# Computed variants of a nanobody against a bacterial nicotinate-nucleotide adenylyltransferase

An arginine on a helix is the most distinctive feature of this site: the starting nanobody surrounds it with an acid, an aromatic ring, an aliphatic side chain and a backbone hydrogen bond. The target is nicotinate-nucleotide adenylyltransferase from Terriglobia, an enzyme of NAD biosynthesis; the sequence shown may be one domain of it. Structures and binding changes alike are computed here, not measured.

Target sequence: MEFVLGGAPDSERVAILAGSFNPPTIAHMQLVDAARAHADEVLCVLPRVFPHKHYFGATMQQRLEMLRTLGLSVALSEKGLFADIAQEVRVHYPRLKELSFLCGADAAERILTWDYGDPHFAHRMLRHFNLLVAPRGSAFIPQEDFVQHVLPLDIGDDYHAVSSSEVRERVRSNQPWEHLVPPPIVEHVRSIYS

Starting nanobody: QVQLQESGGGLVQAGGSLRLSCAASGRAFSSYDMGWFRQAPGKEREFVAAVNRNGDSTYYADSVKGRFTISRDNAKNTVFLQMNSLKPEDTAVYYCAGTLGQGDIYDVDLYQYWGKGTQVTVSS

Backbone model:
Amino acid sequence: MEFVLGGAPDSERVAILAGSFNPPTIAHMQLVDAARAHADEVLCVLPRVFPHKHYFGATMQQRLEMLRTLGLSVALSEKGLFADIAQEVRVHYPRLKELSFLCGADAAERILTWDYGDPHFAHRMLRHFNLLVAPRGSAFIPQEDFVQHVLPLDIGDDYHAVSSSEVRERVRSNQPWEHLVPPPIVEHVRSIYS
Amino acid sequence: QVQLQESGGGLVQAGGSLRLSCAASGRAFSSYDMGWFRQAPGKEREFVAAVNRNGDSTYYADSVKGRFTISRDNAKNTVFLQMNSLKPEDTAVYYCAGTLGQGDIYDVDLYQYWGKGTQVTVSS
């Protein structure tokens, strides 16, 4: 794991938001803001390499500049599994007491139902981190065995689950989009995606 | 590492059907979430459908819900996309993709492994 921005080594509570941030959206910031009840630092984790060559969007450097403008901590990882990312994060935070991952309801379902050859795998994994789950229509309700480690995020009444791809499409088609990204990066988004 | 090869593309009339297949080779196919993406000329590669590692959860773009069905056969290392009620707007190169990641299944940047694509052309 490579820390590019932030990553204060004395942080005791860290929440991870894994994604591509192409661009960052108001949905990302609503997750970040809700995560502050659970964490001293929110760490954005991006893939080190984007393996396909034929998509449109921001370069890694442009994404880092947008995240810098938003004041977010950023690390790059080659890992895909939250358990592997958690292991890398613990190396860099020697005072870490609590680790959480922010995710959507679909990601939480995939994590909790995949057994990896053992029906208790999710229970063992959740000994090492919590899941903070964004609502989809309503709060995510885990099975009773997970209620201590799988927590719904309290985002409030106006959560808008806009995707980065929706933002990119609106910019390209000259549809209204400025309200779908955090205000500090509106000019970055206009310059990169127009 | 997994290597992916799509097949089953072609020319079809509007309202018709096609079934795409994606043959996976290499180790541990059952460890990957699998998806289909498509790319029309001058457009971004867009999400079409995904299926989780064990095949019991499926995900669809709104534009294809009710018309397309994704499935997988882990014994044969194959992913399928059944495309019904095809429209001219479905014309694109269709790509099979795989990921070990636990992030956003709809995000093109989650997917690490890609096929070469198969052309689907829907005529009026």
């Amino acid at each position: 794991m490579e820390f590019v921005l932030g990553g204060a080594p004395d942080s005791e509570r860290v929440a991870i938001l894994a994604g591509s941030f192409n661009p960052p959206t108001i949905a990302h910031m609503q997750l970040v803001d809700a995560a502050r009840a659970h964490a001293d630092e929110v760490l954005c984790v991006l893939p080190r390499v984007f393996p396909h060559k034929h998509y449109f969007g921001a370069t890694m450097q442009q994404r880092l500049e947008m995240l810098r403008t938003l004041g977010l901590s950023v690390a790059l990882s080659e890992k895909g599994l939250f358990a592997d990312i958690a292991q890398e994060v613990r190396v860099h935070y020697p005072r870490l007491k609590e680790l959480s991952f922010l995710c959507g309801a679909d990601a939480a379902e995939r994590i909790l139902t995949w057994d990896y050859g053992d029906p208790h795998f999710a229970h063992r994994m959740l000994r090492h981190f919590n899941l903070l789950v964004a609502p989809r229509g309503s709060a995510f309700i885990p099975q009773e065995d997970f209620v201590q480690h799988v927590l719904p995020l309290d985002i409030g009444d106006d959560y808008h689950a806009v995707s980065s791809s929706e933002v990119r499409e609106r910019v390209r088609s000259n549809q209204p989009w400025e309200h779908l990204v955090p205000p500090p990066i509106v000019e970055h988004v206009r310059s990169i995606y127009s | 590492q997994v290597q992916l090869q799509e097949s089953g593309g072609g020319l079809v009339q509007a309202g018709g059907s096609l079934r795409l297949s994606c043959a996976a080779s290499g180790r541990a196919f059952s460890s990957y979430d699998m998806g289909w993406f498509r790319q029309a000329p001058g457009k971004e590669r867009e999400f079409v459908a995904a299926v989780n590692r064990n095949g019991d959860s499926t995900y669809y773009a709104d534009s294809v819900k009710g018309r397309f069905t994704i499935s997988r056969d882990n014994a044969k290392n194959t992913v399928f996309l059944q495309m019904n009620s095809l429209k001219p707007e479905d014309t694109a190169v269709y790509y099979c993709a795989g990921t070990l990641g636990q992030g956003d299944i709809y995000d093109v940047d989650l997917y690490q492994y890609w096929g070469k694509g198969t052309q689907v052309t829907v005529s009026s």

Residues are numbered sequentially along each chain, not by an antibody scheme. The central arginine is target Arg110. In the starting model, binder Asp33 (CDR1) forms a salt bridge with it, Tyr59 (CDR2) and Ile105 (CDR3) lie against it, and the backbone of Gly103 (CDR3) hydrogen-bonds to it. Nearby, binder Gln102 pairs with target Gly80 through the backbone and contacts target Leu81, Phe82 and Ile111. Binder Arg53 rests against target Trp114. Toward the edges, binder Asp109 forms a salt bridge with target Arg63, and framework Glu44 does so with target Arg168 and Arg172.

Each variant below is compared with the parent, the best design up to that point.

## 1. S31N and N52S

The first variant changes Ser31 in CDR1, which has no steady target contact, and Asn52 in CDR2, which only grazes target Arg110. Its predicted affinity is higher than that of the starting design, so both changes carry forward. Asn31 now rests against target Tyr116, while Ser52 touches Arg110 as lightly as Asn52 did. The new contact at Tyr116 may contribute, but the two changes are not separated.

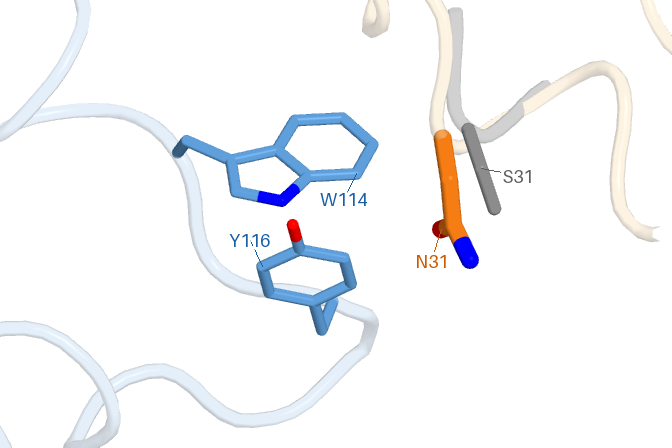
S31N beside target Trp114 and Tyr116, with the old side chain in gray, the new one in orange and target residues in blue. Only one of the repeated predictions is pictured each time, with dashes for its possible hydrogen bonds; the description keeps to bonds found in a majority of the models.

## 2. N54L and D109M

Asn54, in CDR2, lies against target Trp114. Asp109, in CDR3, hydrogen-bonds to target Ser20, contacts Phe50 and forms a salt bridge with Arg63. Replacing both gives a far lower predicted affinity, and the parent stands. Leu54 has no steady contact, while Met109 touches target Ser20, Pro47, Phe50 and Pro51. A likely reason is that uncharged methionine cannot replace the salt bridge to Arg63, though the loss at position 54 may also count.

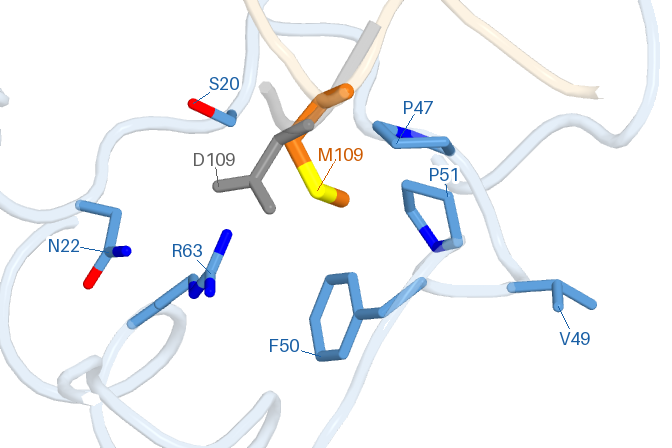
D109M near target Ser20, Pro47, Phe50, Pro51 and Arg63.

## 3. S30G and D33E

Both changes are in CDR1. Ser30 brushes target Trp114, and Asp33 holds the salt bridge with target Arg110. Together they are predicted to leave binding about unchanged, and neither is kept. Gly30 has no steady contact. Glu33 keeps the salt bridge and also reaches Trp114, as its longer side chain might allow. Elsewhere, binder Arg53 gains a hydrogen bond to the backbone of target Asp115 and Gln102 gains contact with Trp114, while Asn54 loses its own contact there.

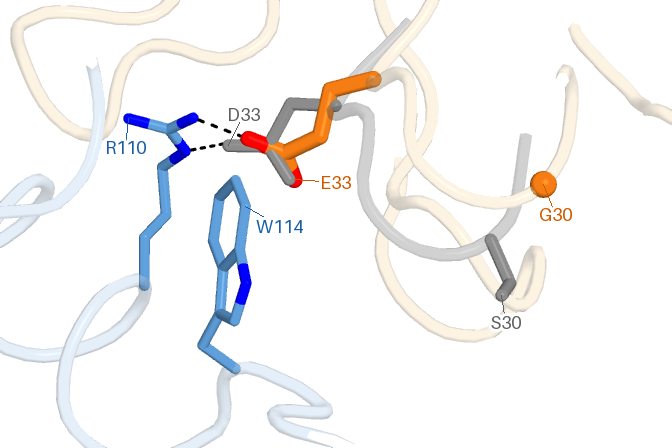
D33E and S30G beside target Arg110 and Trp114.

## 4. Y111G

Tyr111 sits late in CDR3 and makes only slight contact with target Pro51. This single change is predicted to impair binding severely, and the parent is retained. The model gives no trustworthy placement for the variant, so its contacts cannot be read. The parent's slight contact does not explain so large a loss. One possibility is that the bulky aromatic side chain supports the loop itself, a role glycine cannot fill.

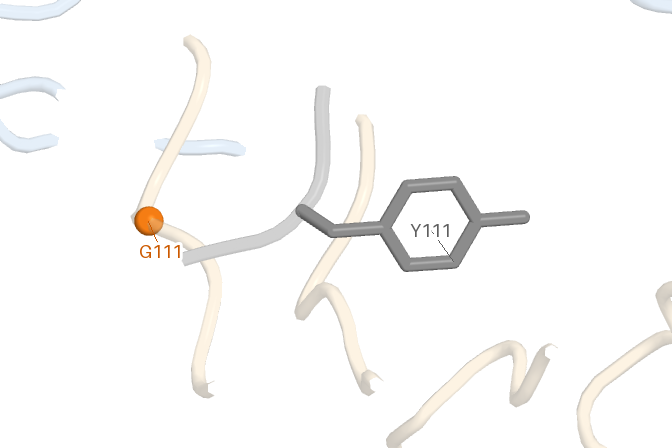
Y111G, with the variant laid onto the parent's pose.

## 5. R53L and G101S

In CDR2, Arg53 rests against target Trp114; in CDR3, Gly101 just touches target Gly80. With both replaced, predicted affinity is essentially the same, and the parent does not change. Leu53 contacts Trp114 and also Tyr116, while Ser101 touches Gly80 and Arg110 lightly. Binder Leu110 gains contact with target Pro47. Nonpolar leucine probably suits the aromatic surface about as well as arginine does, although the paired change leaves this uncertain.

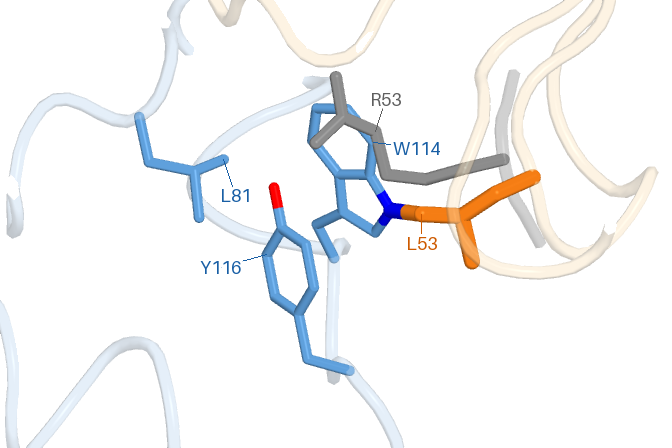
R53L near target Leu81, Trp114 and Tyr116.

## 6. I105Y and D109M

Ile105, in CDR3, lies against target Arg110. Asp109 again provides the salt bridge with target Arg63 and the hydrogen bond to Ser20. This pair is predicted to impair binding by a wide margin, so the parent remains in place. The binder shifts on the target: Tyr105 now contacts and hydrogen-bonds to Trp114, Met109 lies against Pro47, Phe50 and Pro51, and binder Asp33 loses its salt bridge with Arg110. The lost charge pairings are a plausible cause, but the result cannot be assigned to either change alone.

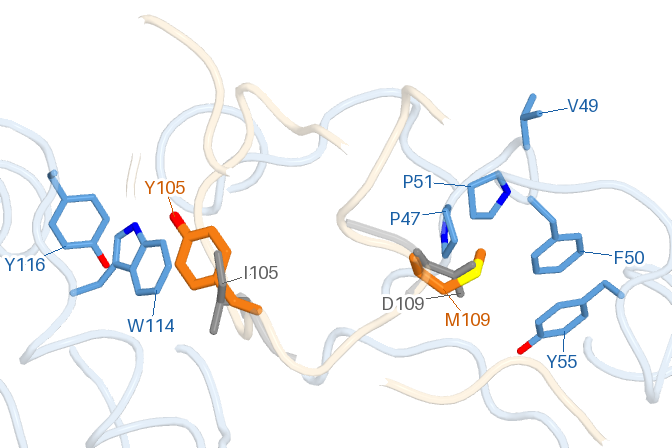
D109M and I105Y near target Pro47, Phe50, Pro51, Trp114 and Tyr116, with the old binder laid onto the new pose.

## 7. G101D and Q112E

Gly101 touches target Gly80 lightly, and Gln112, near the end of CDR3, does the same with target Glu78. Both changes introduce an acid. Predicted affinity is much lower, and neither change is adopted. The binder takes a different pose, in which Asp101 and Glu112 have no steady target contact. Added negative charge near Glu78 may be unfavorable, but the contacts do not show which change matters more.

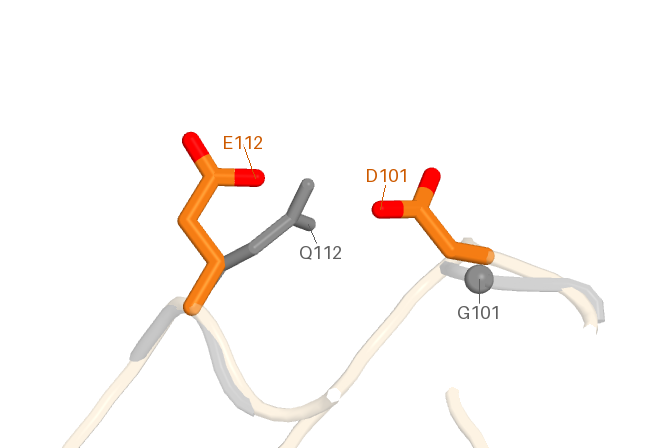
Q112E and G101D, with the old binder laid onto the new pose.

## 8. S57L and G101S

Ser57, in CDR2, has no steady target contact, and Gly101 is still only brushing target Gly80. The combination is predicted to improve binding, and both changes join the parent. Leu57 now lies against target Glu109 and Arg110, whereas Ser101 touches Gly80 no more than glycine did. The larger nonpolar side chain at position 57 is the likelier source of the gain, though serine at 101 has not been separated from it.

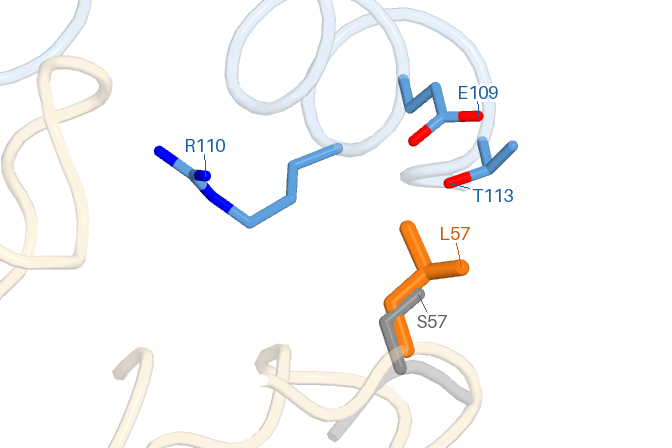
S57L near target Glu109, Arg110 and Thr113.

## 9. D56T

Asp56 is a CDR2 residue without a steady target contact. Changing it to threonine has no appreciable effect on predicted affinity, and aspartate stays. Thr56 makes no steady contact either, which fits a position away from the working interface.

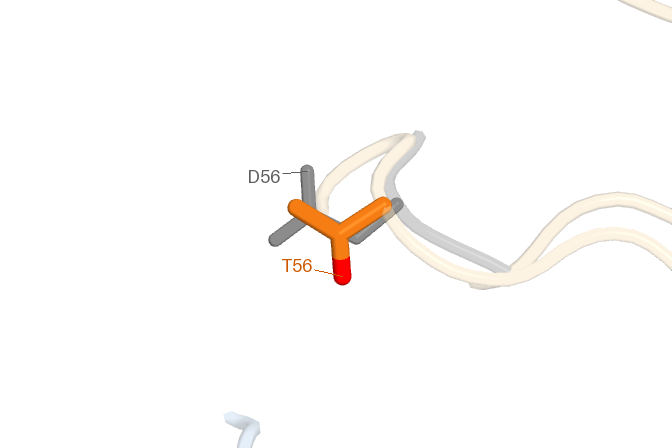
D56T in CDR2, with no target residue close enough to be drawn.

## 10. I105Y and D109W

In the current parent, Ile105 lies against target Arg110, while Asp109 contacts target Ser20 and forms the salt bridge with Arg63. Exchanging both for aromatic residues is predicted to impair binding strongly; the parent is kept. No reliable pose emerges, so new contacts cannot be described. Tryptophan has no negative charge to offer Arg63, which may be part of the problem, but the tyrosine at 105 is changed at the same time.

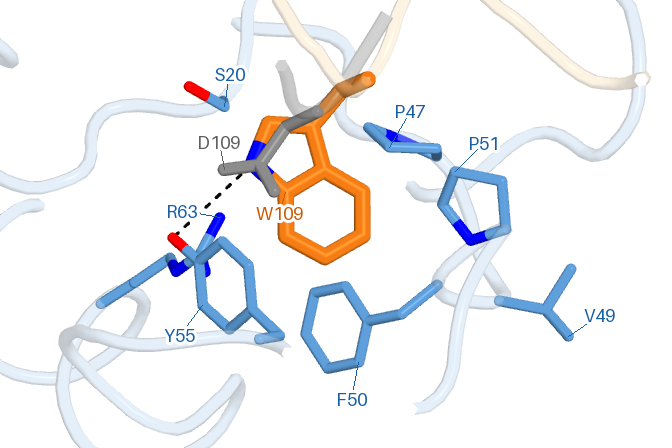
D109W near target Ser20, Pro47, Phe50, Pro51 and Arg63.

## 11. R53I and Y111L

Arg53 rests against target Trp114, and Tyr111 has no steady target contact in this parent. Predicted affinity falls far below the parent's, and both original residues remain. Again the model offers no dependable pose. Leucine at 111 is nonpolar but not aromatic, so loss of the tyrosine ring may matter; the contacts cannot confirm this, and isoleucine at 53 may contribute.

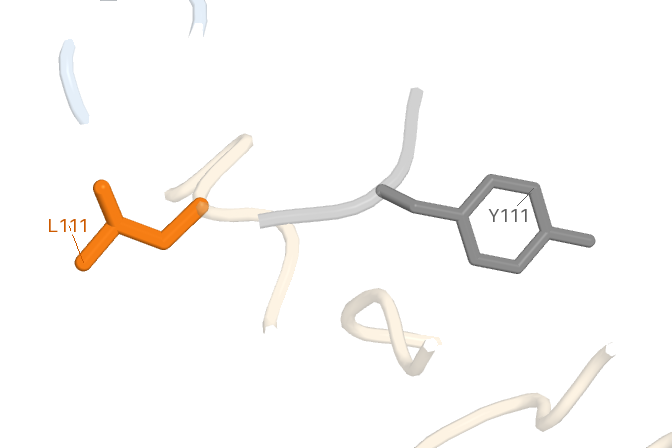
Y111L, with the variant laid onto the parent's pose.

## 12. G103A

Gly103, in the middle of CDR3, hydrogen-bonds to target Arg110 through its backbone. Changing it to alanine, with nothing else altered, is predicted to improve binding, and the change is carried forward. Ala103 contacts target Ala18 in place of the former backbone bond. Binder Tyr59 gains a hydrogen bond to Arg110, and Leu110 gains contact with target Gly19. The added methyl group probably helps by making a small nonpolar contact.

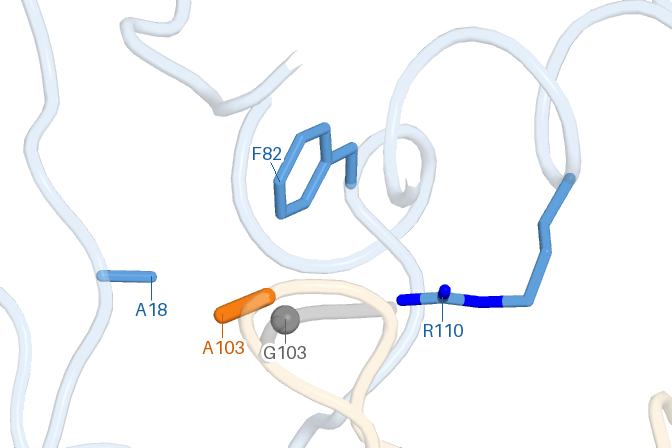
G103A near target Ala18, Phe82 and Arg110.

## 13. Q112L

Gln112 has no steady target contact in the new parent. Leucine here leaves predicted binding about level, and glutamine is retained. Leu112 does lie against target Pro51, so an extra nonpolar contact at this edge appears to add little.

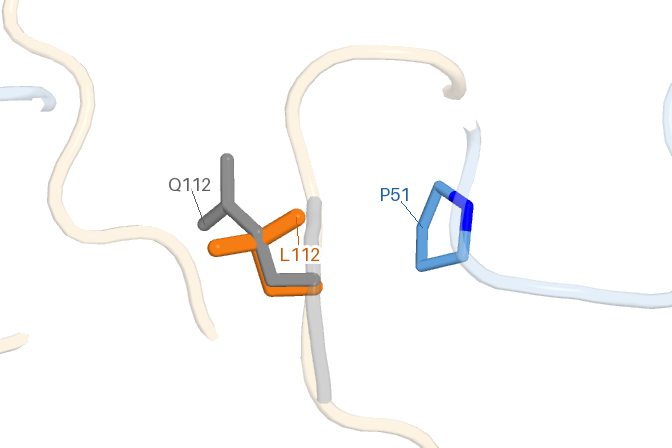
Q112L beside target Pro51.

## 14. R53Q and L57N

Arg53 lies against target Trp114, and Leu57 covers parts of target Glu109 and Arg110. Making both positions polar and uncharged yields predicted affinity close to the parent's, so neither change is taken up. Gln53 contacts Trp114 and Asp115 and hydrogen-bonds to the Asp115 backbone. Asn57 contacts Glu109 and hydrogen-bonds to Thr113. Binder Tyr59 exchanges its hydrogen bond to Arg110 for one to Glu109. The new polar contacts may simply offset the old ones.

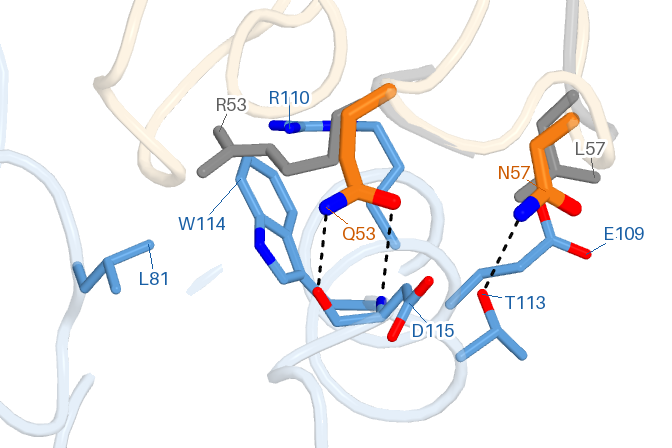
L57N and R53Q near target Glu109, Arg110, Thr113, Trp114 and Asp115.

## 15. N31Q and Y106M

Asn31, in CDR1, now only skims target Trp114, while Tyr106, in CDR3, hydrogen-bonds to target Asp106. With both changed, binding is predicted to be much the same, and the parent is unchanged. Gln31 contacts and hydrogen-bonds to Tyr116; Met106 has no steady contact. The gain at one position may balance the loss at the other.

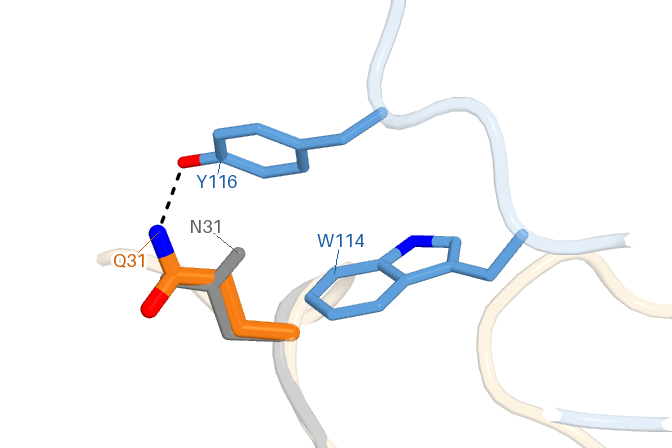
N31Q near target Trp114 and Tyr116.

## The resulting design

The best design is the parent established by G103A. It carries S31N, N52S, S57L, G101S and G103A, and its predicted affinity is far higher than that of the starting nanobody.

Final nanobody: QVQLQESGGGLVQAGGSLRLSCAASGRAFSNYDMGWFRQAPGKEREFVAAVSRNGDLTYYADSVKGRFTISRDNAKNTVFLQMNSLKPEDTAVYYCAGTLSQADIYDVDLYQYWGKGTQVTVSS

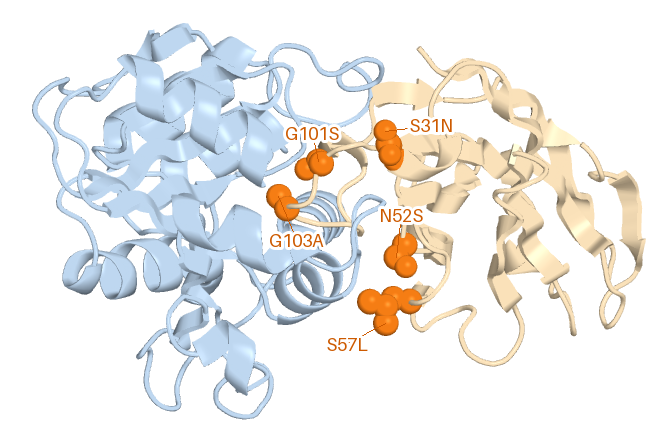
The whole final complex, with the target in pale blue, the binder in pale orange and side chains that differ from the start as orange spheres.

## What this target wants from a binder

The predictions favor building around target Arg110. An acid at binder position 33 pairs with it; aspartate does so in the final model, and glutamate keeps the pairing at no clear cost when tested with S30G. Leucine at 57 adds nonpolar cover, though its gain arrives with G101S, and asparagine performs similarly alongside R53Q. Alanine at 103 has the clearest support, because that change is tested alone.

At the edge near target Arg63, the predictions favor keeping aspartate at binder position 109. Every variant that replaces it with methionine or tryptophan fares far worse, although each also changes another residue. Tyrosine at 111 also appears worth keeping: glycine alone is very damaging, and leucine fails alongside R53I, even though direct contacts do not explain why.

Other positions seem more forgiving. Against target Trp114, binder position 53 accepts arginine, and leucine or glutamine in paired tests. Position 56 tolerates threonine, and position 112 tolerates leucine. Serine is acceptable at 101, but the predictions advise against adding acids at 101 and 112 together. Binder Gln102 and Glu44 hold extensive contacts in the final model; with no substitutions tried there, keeping them is the cautious choice.